The nanobody covered a mostly helical face of an acyl carrier protein from Belnapia, where an exposed tyrosine and a short hydrophobic strip lie between charged residues and neighbouring loops.

Target sequence: MLHETVRNVLRRIDDVASSVDTLGNDADLFEAGLSSYGTVEVMVGLESALGIEFPEQMLTRDTFSSINALVRVLQTLRPATAMPAAGSDAVDANGWPVATETAR

Starting nanobody: QVQLQESGGGLVQAGGSLRLSCAASGSTSNINDMGWYRQAPGKQRELVAAIESDGSIRYANSVKGRFTISRDNAANTVYLQMNSLKPEDTAVYYCNVLRLYGGFTFRIYWGQGTQVTVSS

Predicted complex (target, then binder):
């Protein structure tokens, strides 16, 4: 389900739309043509489709490097999979880590 | 650490024009891409236009031929010229910028949004 959601978002992004159906789950998206601004489009598309927000610390090239990389991060962000598994005591009412206040 | 100041929104009659501006200030040395999204009531936020550091430009199909994006790199400012406005262009318009650090880390900053209302 998450893999198909990610592929659906990628299909709407001109950078990679023509190759999404042939890309393997571990294929490098930047080598497949995803541009720097294409990462903004992926982020916004996934946030809209899943009702989530990407935390700032996850905005890295590695996060957007492949379909599997995105799925791995999304599993930690979704309400059912975002339960704190390690290192965090605080969650909001939807089960998300309350990460912004721990910075200082 | 990047602040975005949007301007140029307002009320305009169908067929009219508006020019949006968004100036970035603060730590602006690594701004790579600049763009505009919009969100109408009851709809998802959608891309309107973007311009990358190499001059590459993209537009949403619904605005092609009517809207023009440009940027002034010295002023770290992005513009959106909106011509032939239609009631369906009514939305809050959000500027964004992408800062890129060494190709490994990026930051995305959003403006507070400016309302554009197109009356029929």
């Amino acid at each position: 389900m998450l893999h198909e959601t990610v592929r659906n978002v990628l299909r709407r992004i001109d950078d990679v739309a023509s190759s999404v159906d042939t890309l393997g789950n571990d294929a490098d998206l930047f080598e497949a043509g995803l541009s720097s601004y294409g990462t903004v489009e992926v982020m916004v598309g996934l946030e809209s489709a899943l009702g989530i927000e990407f935390p700032e610390q996850m905005l890295t090239r590695d996060t957007f490097s492949s379909i599997n990389a995105l799925v791995r991060v999304l599993q930690t962000l979704r309400p059912a999979t975002a339960m704190p598994a390690a290192g965090s005591d605080a969650v909001d009412a939807n089960g998300w880590p309350v990460a912004t206040e721990t910075a200082r | 650490q990047v602040q975005l100041q949007e301007s140029g929104g307002g009320l305009v009659q169908a067929g009219g024009s508006l020019r949006l501006s968004c100036a970035a200030s603060g730590s602006t040395s690594n701004i790579n891409d600049m763009g505009w999204y919009r969100q109408a009531p009851g709809k998802q936020r959608e891309l309107v236009a973007a311009i990358e550091s190499d001059g590459s430009i993209r537009y949403a199909n619904s605005v092609k031929g009517r809207f023009t994006i440009s940027r002034d790199n010295a002023a770290n400012t992005v513009y959106l010229q909106m011509n032939s406005l239609k009631p369906e262009d009514t939305a809050v318009y959000y500027c964004n910028v992408l800062r890129l650090y060494g190709g490994f880390t990026f930051r995305i900053y959003w403006g507070q949004g400016t309302q554009v209302t197109v009356s029929s």

Residues are numbered sequentially along each chain, without an antibody numbering scheme. All structures and outcomes here were computed, and none was checked at the bench. Each round was compared with the parent sequence, the best design up to that point, and its replacements were kept only if the prediction improved.

## Round 1: positions 50 and 98

Ala50Leu/Leu98Trp was predicted to be very harmful. In the parent sequence, CDR2 Ala50 lay against target Tyr37, and CDR3 Leu98 against target Ser36 and Val40. The variant could not be placed reliably on the target. Both replacements added bulk, so crowding was a plausible cause.

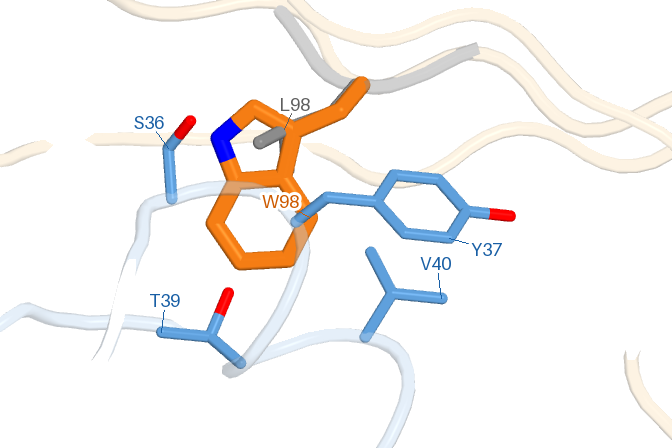
Leu98Trp laid onto the earlier pose near target Ser36, Tyr37 and Val40, with the old side chain gray, the new one orange and target residues blue. These views use one predicted model apiece and draw its polar contacts as dashes; the discussion ignores those that don't recur across predictions.

## Round 2: positions 98 and 106

With Leu98Asn/Phe106Ile, predicted affinity fell. CDR3 Phe106 had rested on target Thr39, Leu59, Thr60 and Phe64, with a backbone hydrogen bond to Leu59. Isoleucine lost that bond and only grazed the target, as did Asn98. New contacts from binder Leu100, Phe104 and Thr105 apparently could not compensate for the lost hydrophobic packing.

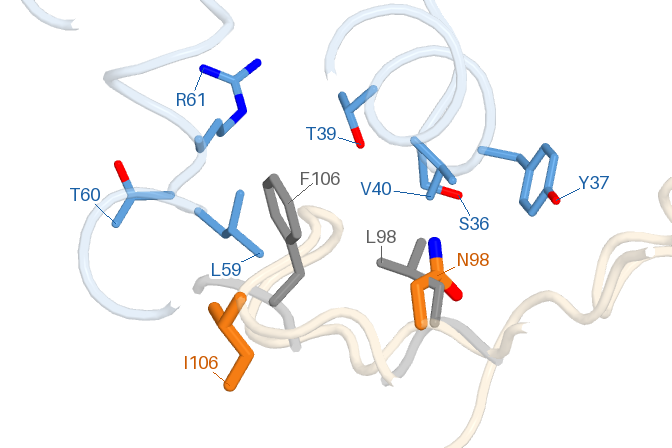
Phe106Ile and Leu98Asn beside target Ser36, Val40, Leu59 and Thr60.

## Round 3: positions 30, 57 and 104

Asn30Gly/Ile57Thr/Phe104Asp was predicted to bind more tightly and became the parent sequence. Binder positions 30 and 57 made no lasting target contact before or after. CDR3 Asp104 kept the backbone hydrogen bond to target Arg61 and now also lay against that residue, while binder Phe106 lost target Thr39. An acid beside an arginine may have helped, but no salt bridge appeared and no replacement was isolated.

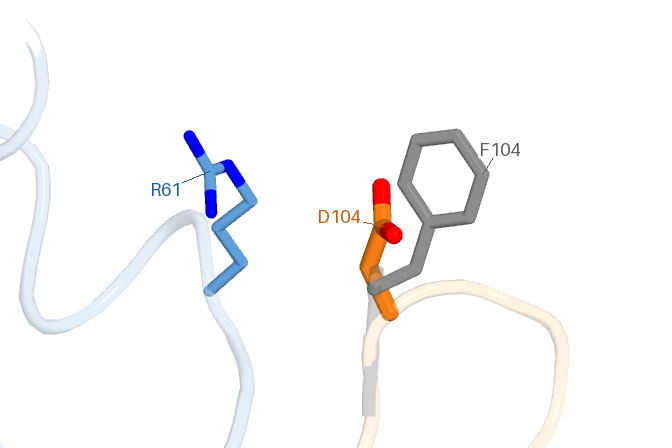
Phe104Asp next to target Arg61.

## Round 4: positions 96 and 108

Predicted binding was sharply reduced by Asn96Ser/Ile108Thr, and no dependable complex emerged. In CDR3, Asn96 had hydrogen-bonded to and touched target Tyr37, while Ile108 covered target Val40 and Met43. Serine may have been too short to reach the tyrosine, and threonine too polar for the hydrophobic strip.

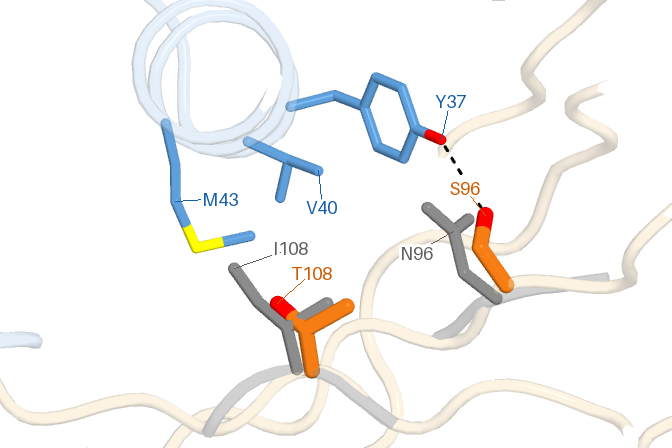
Ile108Thr and Asn96Ser with target Tyr37, Val40 and Met43.

## Round 5: positions 58 and 105

Arg58Lys/Thr105Ser raised predicted affinity, and both replacements were carried forward. CDR2 Lys58 preserved arginine's salt bridges to target Asp15 and Glu41 and its hydrogen bond to Ser35, but left Tyr37. Binder Glu52 gained a hydrogen bond to that tyrosine's backbone, perhaps because lysine left more room. Ser105, like the threonine, only brushed target Leu59 and Thr60.

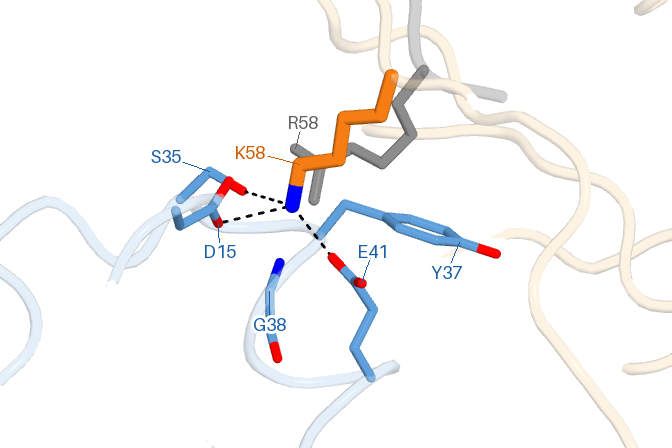
Arg58Lys among target Asp15, Ser35, Tyr37 and Glu41.

## Round 6: positions 50 and 96

Ala50Phe/Asn96Arg was predicted to bind far more weakly. Both original residues touched target Tyr37, and the variant had no trustworthy docked structure. Two large side chains probably left the tyrosine too little space, and Asn96's hydrogen bond may have been lost as well.

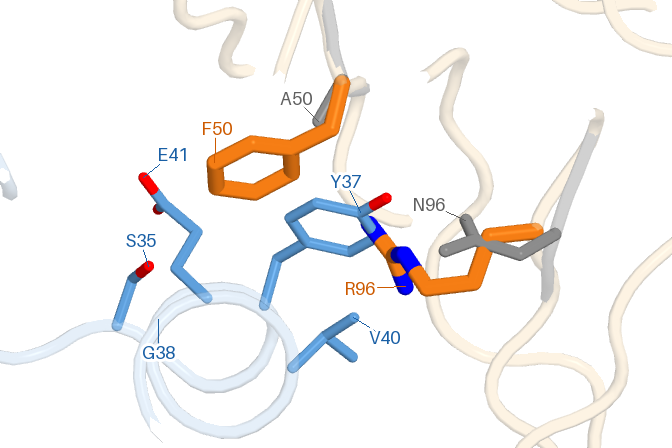
Asn96Arg and Ala50Phe laid onto the earlier pose around target Tyr37, Val40 and Glu41.

## Round 7: positions 104 and 107

Asp104Leu/Arg107Lys was predicted to be harmful. Leu104 retained the backbone bond to target Arg61 but lost aspartate's additional contact there. CDR3 Lys107 kept both the packing and the salt bridge with target Glu56. So little changed that the cause was unclear, though leucine may have been left unfavorably exposed.

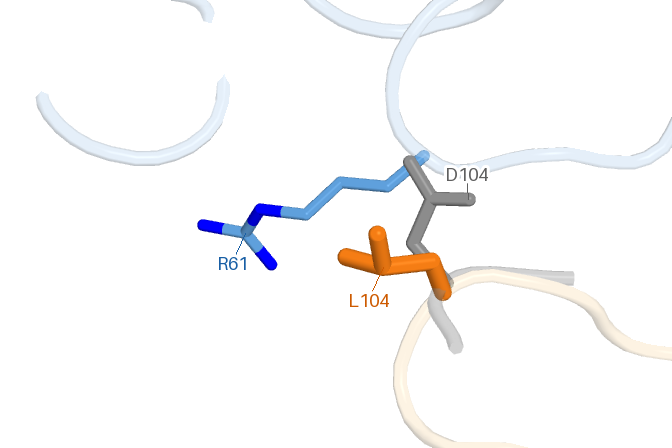
Asp104Leu beside target Arg61, with the old binder laid onto the new pose.

## Round 8: positions 32, 35 and 106

Predicted affinity dropped steeply with Asn32Leu/Gly35Leu/Phe106Tyr. In CDR1, Leu32 could not make asparagine's hydrogen bond to target Ser36. Leu35 pressed on target Tyr37, which glycine had scarcely reached, while the binder's framework Tyr37 and Leu47 lost contact with that ring. Tyr106 added target Thr39 and Arg61 to its contacts, but disruption around the target tyrosine probably mattered more.

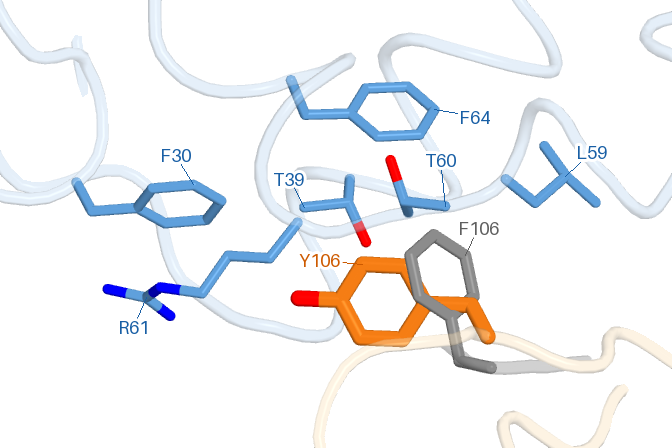
Phe106Tyr with target Thr39, Leu59, Thr60, Arg61 and Phe64.

## Round 9: positions 104 and 108

Asp104Gly/Ile108Val was predicted to be helpful and gave the next parent sequence. Gly104 still made the backbone bond to target Arg61, which therefore needed no side chain. Val108 covered target Val40 and Met43 as isoleucine had, and binder Leu98 regained a contact with target Ser36 lost in round 5. The smaller residues may have let CDR3 settle better.

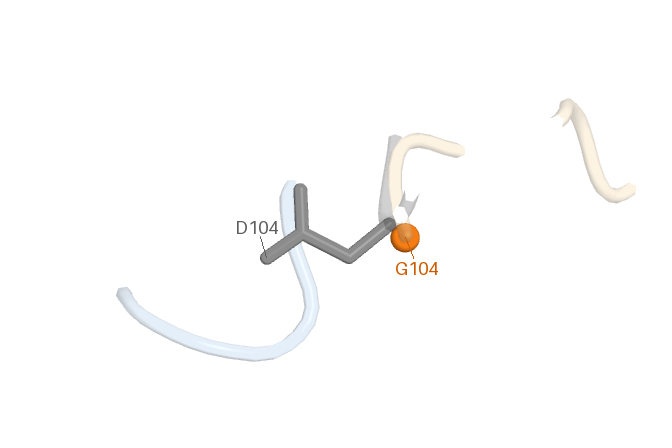
Asp104Gly, with the old binder laid onto the new pose and no target residue close enough to draw.

## Round 10: positions 101 and 108

Tyr101Lys/Val108Met greatly reduced predicted binding. Neither residue at CDR3 position 101 held a steady target contact, Met108 still touched target Val40 and Met43, and binder Glu52 even gained a hydrogen bond to target Ser36. The contacts did not explain the loss, although flexible methionine may have fitted less well than compact valine.

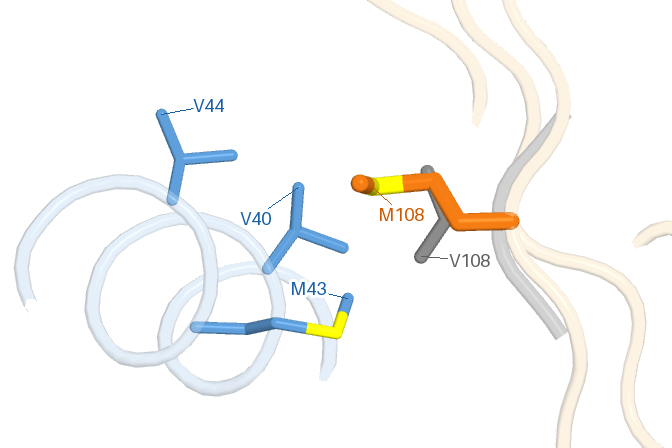
Val108Met against target Val40, Met43 and Val44.

## Round 11: positions 50, 59 and 107

For Ala50Lys/Tyr59Trp/Arg107Asn, predicted affinity fell a long way. Lys50 reached target Asp15, Glu41 and Ser35, already partners of binder Lys58, which lost its Ser35 bond. Binder Glu52 also lost its bond to the target Tyr37 backbone, suggesting a crowded polar network. Asn107 reduced the salt bridge with target Glu56 to a hydrogen bond, and CDR2 Trp59 lost a faint contact with target Asp14.

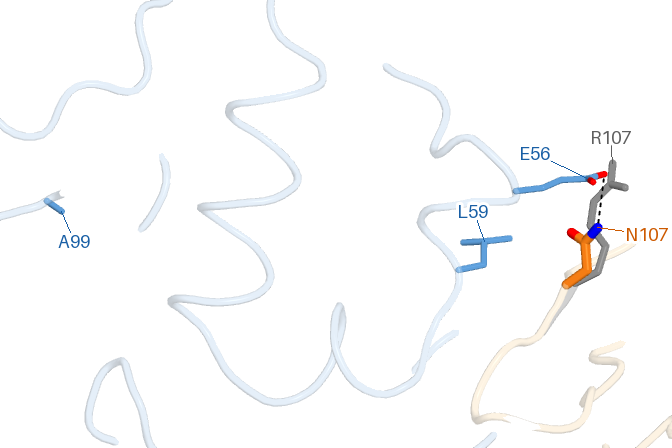
Arg107Asn near target Glu56 and Leu59.

## Round 12: positions 33 and 106

Asp33Asn/Phe106Ser was predicted to be severely harmful, leaving the binding mode uncertain. CDR1 Asp33 had hydrogen-bonded to target Ser36 and the Tyr37 backbone, and neutral asparagine is generally a weaker acceptor. Serine removed the ring that covered target Leu59, Thr60 and Phe64. Either loss could have been responsible.

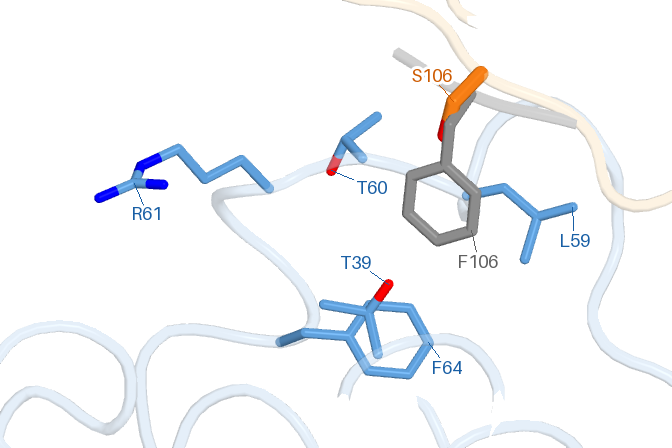
Phe106Ser laid onto the earlier pose near target Leu59, Thr60 and Phe64.

## Round 13: positions 35 and 98

The Gly35Val/Leu98Phe variant was predicted to bind much more weakly. Phe98 kept leucine's contacts with target Ser36 and Val40, and Val35 hardly reached target Tyr37. However, binder Asp33 and Tyr37 both stopped packing against the target tyrosine, and binder Tyr37 also left target Val44. The added bulk seemed to have unsettled its neighbours.

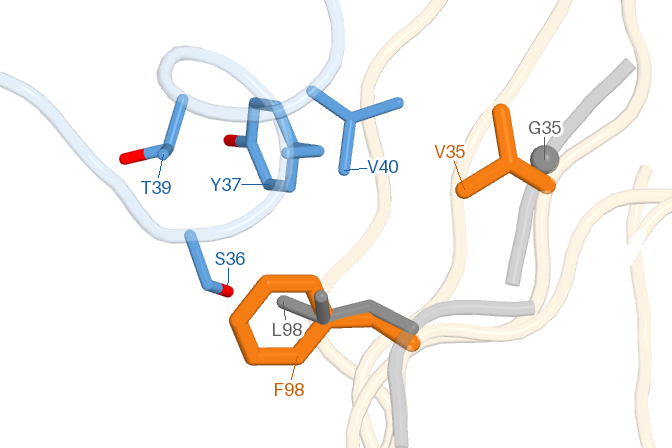
Leu98Phe and Gly35Val beside target Ser36, Tyr37 and Val40.

## Round 14: positions 106 and 109

Predicted binding was reduced with Phe106Tyr/Tyr109Trp. Tyr106 kept phenylalanine's contacts and added target Thr39, while CDR3 position 109 had no stable target contact with either ring. Binder Val108 lost target Val40, so a small shift of the loop may have loosened its hold on the hydrophobic strip.

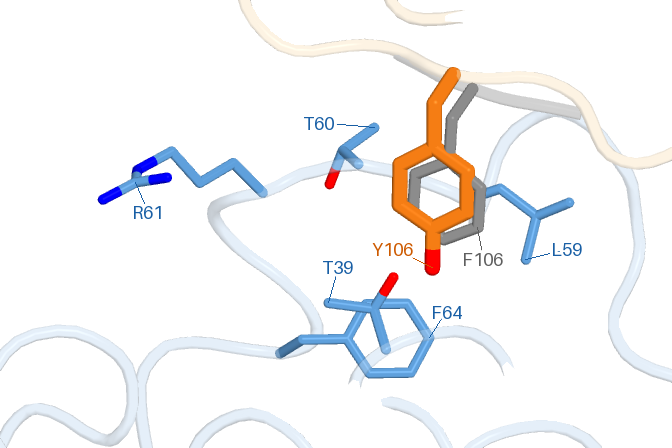
Phe106Tyr against target Thr39, Leu59, Thr60 and Phe64.

## Round 15: positions 33 and 52

Asp33Tyr/Glu52Asn caused a large fall in predicted affinity. Tyr33 lay against target Ser36 and Tyr37 without either of aspartate's hydrogen bonds. CDR2 Asn52 lost glutamate's bonds to target Ser35 and the Tyr37 backbone, and binder Lys58 let go of Ser35 too. Packing was apparently a poor substitute for this acid-centred network.

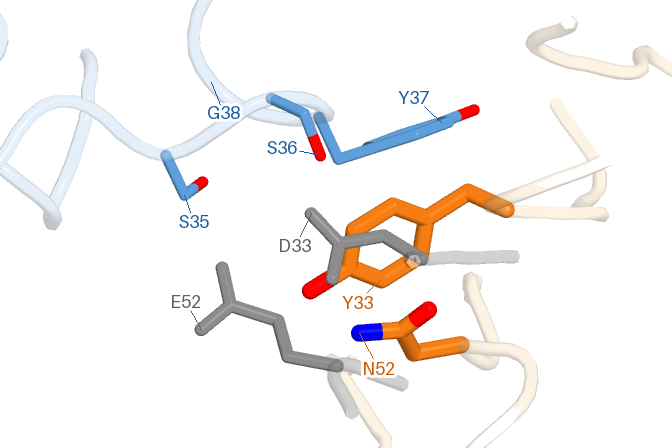
Asp33Tyr and Glu52Asn around target Ser35, Ser36 and Tyr37.

## Round 16: positions 33 and 106

Asp33Gly/Phe106Tyr was predicted to bind more weakly. Gly33 gave up both hydrogen bonds and only skimmed target Tyr37, and binder Asn32 lost its bond to target Ser36. Tyr106 again reached target Thr39 and Arg61, which seemingly did not make up for the loosened CDR1.

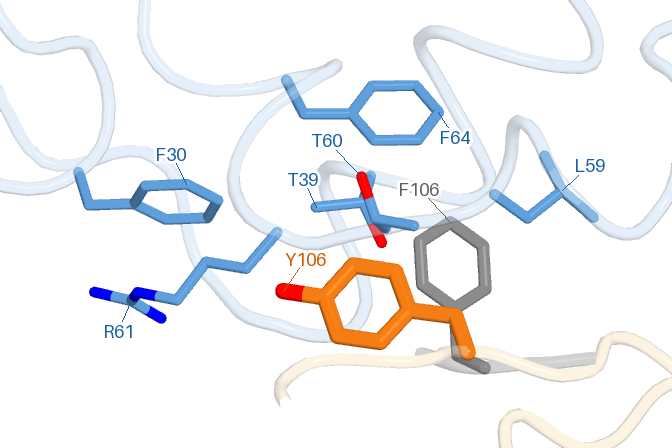
Phe106Tyr among target Thr39, Leu59, Thr60, Arg61 and Phe64.

## Round 17: positions 35 and 104

Gly35His/Gly104Leu was predicted to be highly harmful. His35 pressed against target Tyr37, while binder Asp33 and Tyr37 lost their packing there and Asn32 lost its bond to target Ser36. Leu104 made only the backbone bond to target Arg61 that glycine had already supplied. As with leucine and valine, a side chain at binder position 35 seemed to disturb the tyrosine's surroundings.

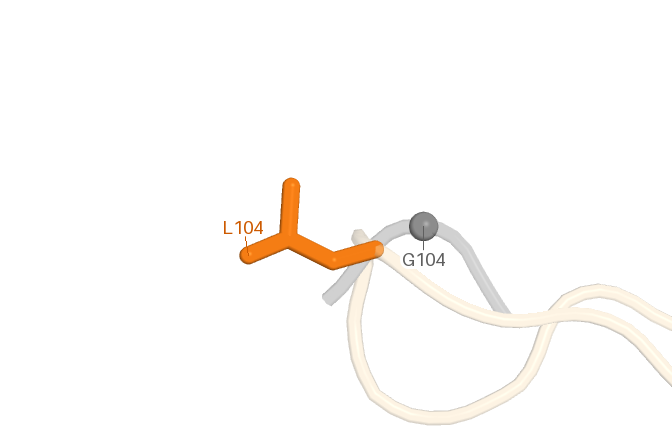
Gly104Leu, with no target residue near enough to be drawn.

## The resulting design

The best design came from round 9 and carried Asn30Gly/Ile57Thr/Arg58Lys/Phe104Gly/Thr105Ser/Ile108Val relative to the start. It was predicted to bind far more tightly than the starting nanobody, with a confidently modelled interface.

Final nanobody: QVQLQESGGGLVQAGGSLRLSCAASGSTSGINDMGWYRQAPGKQRELVAAIESDGSTKYANSVKGRFTISRDNAANTVYLQMNSLKPEDTAVYYCNVLRLYGGGSFRVYWGQGTQVTVSS

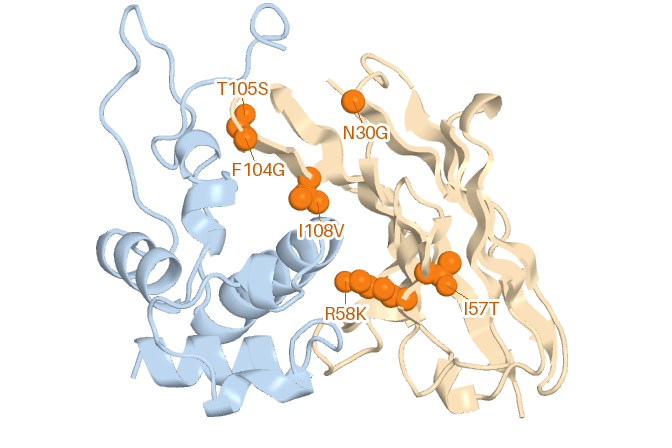
The whole final complex, with the target pale blue, the binder pale orange and side chains that differ from the start as orange spheres.

## What this target wants

Because replacements always came in groups, preferences at single positions remain inferences. Above all, the predictions favored a snug site for target Tyr37, lined by binder Asp33, Tyr37, Leu47, Ala50, Glu52 and Asn96. Glycine at binder position 35 and alanine at 50 appeared to keep it open, and every variant enlarging either fared much worse.

Around that site they favored hydrogen bonds from binder Asn32, Asp33 and Glu52 to target Ser35, Ser36 and the Tyr37 backbone. Positive charges suited binder position 58, where lysine faced target Asp15 and Glu41, and 107, where arginine faced target Glu56.

On the hydrophobic strip of target Val40, Met43 and Val44, they favored binder Leu98, a compact branched residue such as valine at 108, and framework Trp110. Phenylalanine suited binder position 106, against target Leu59, Thr60 and Phe64, while glycine sufficed at 104 for the backbone bond to target Arg61.

The predictions argued against added bulk near target Tyr37, removing the binder's acids, polar residues at binder positions 98, 106 and 108, and leucine at 104. Extra contacts alone, such as those of binder Tyr106, did not ensure better predicted binding.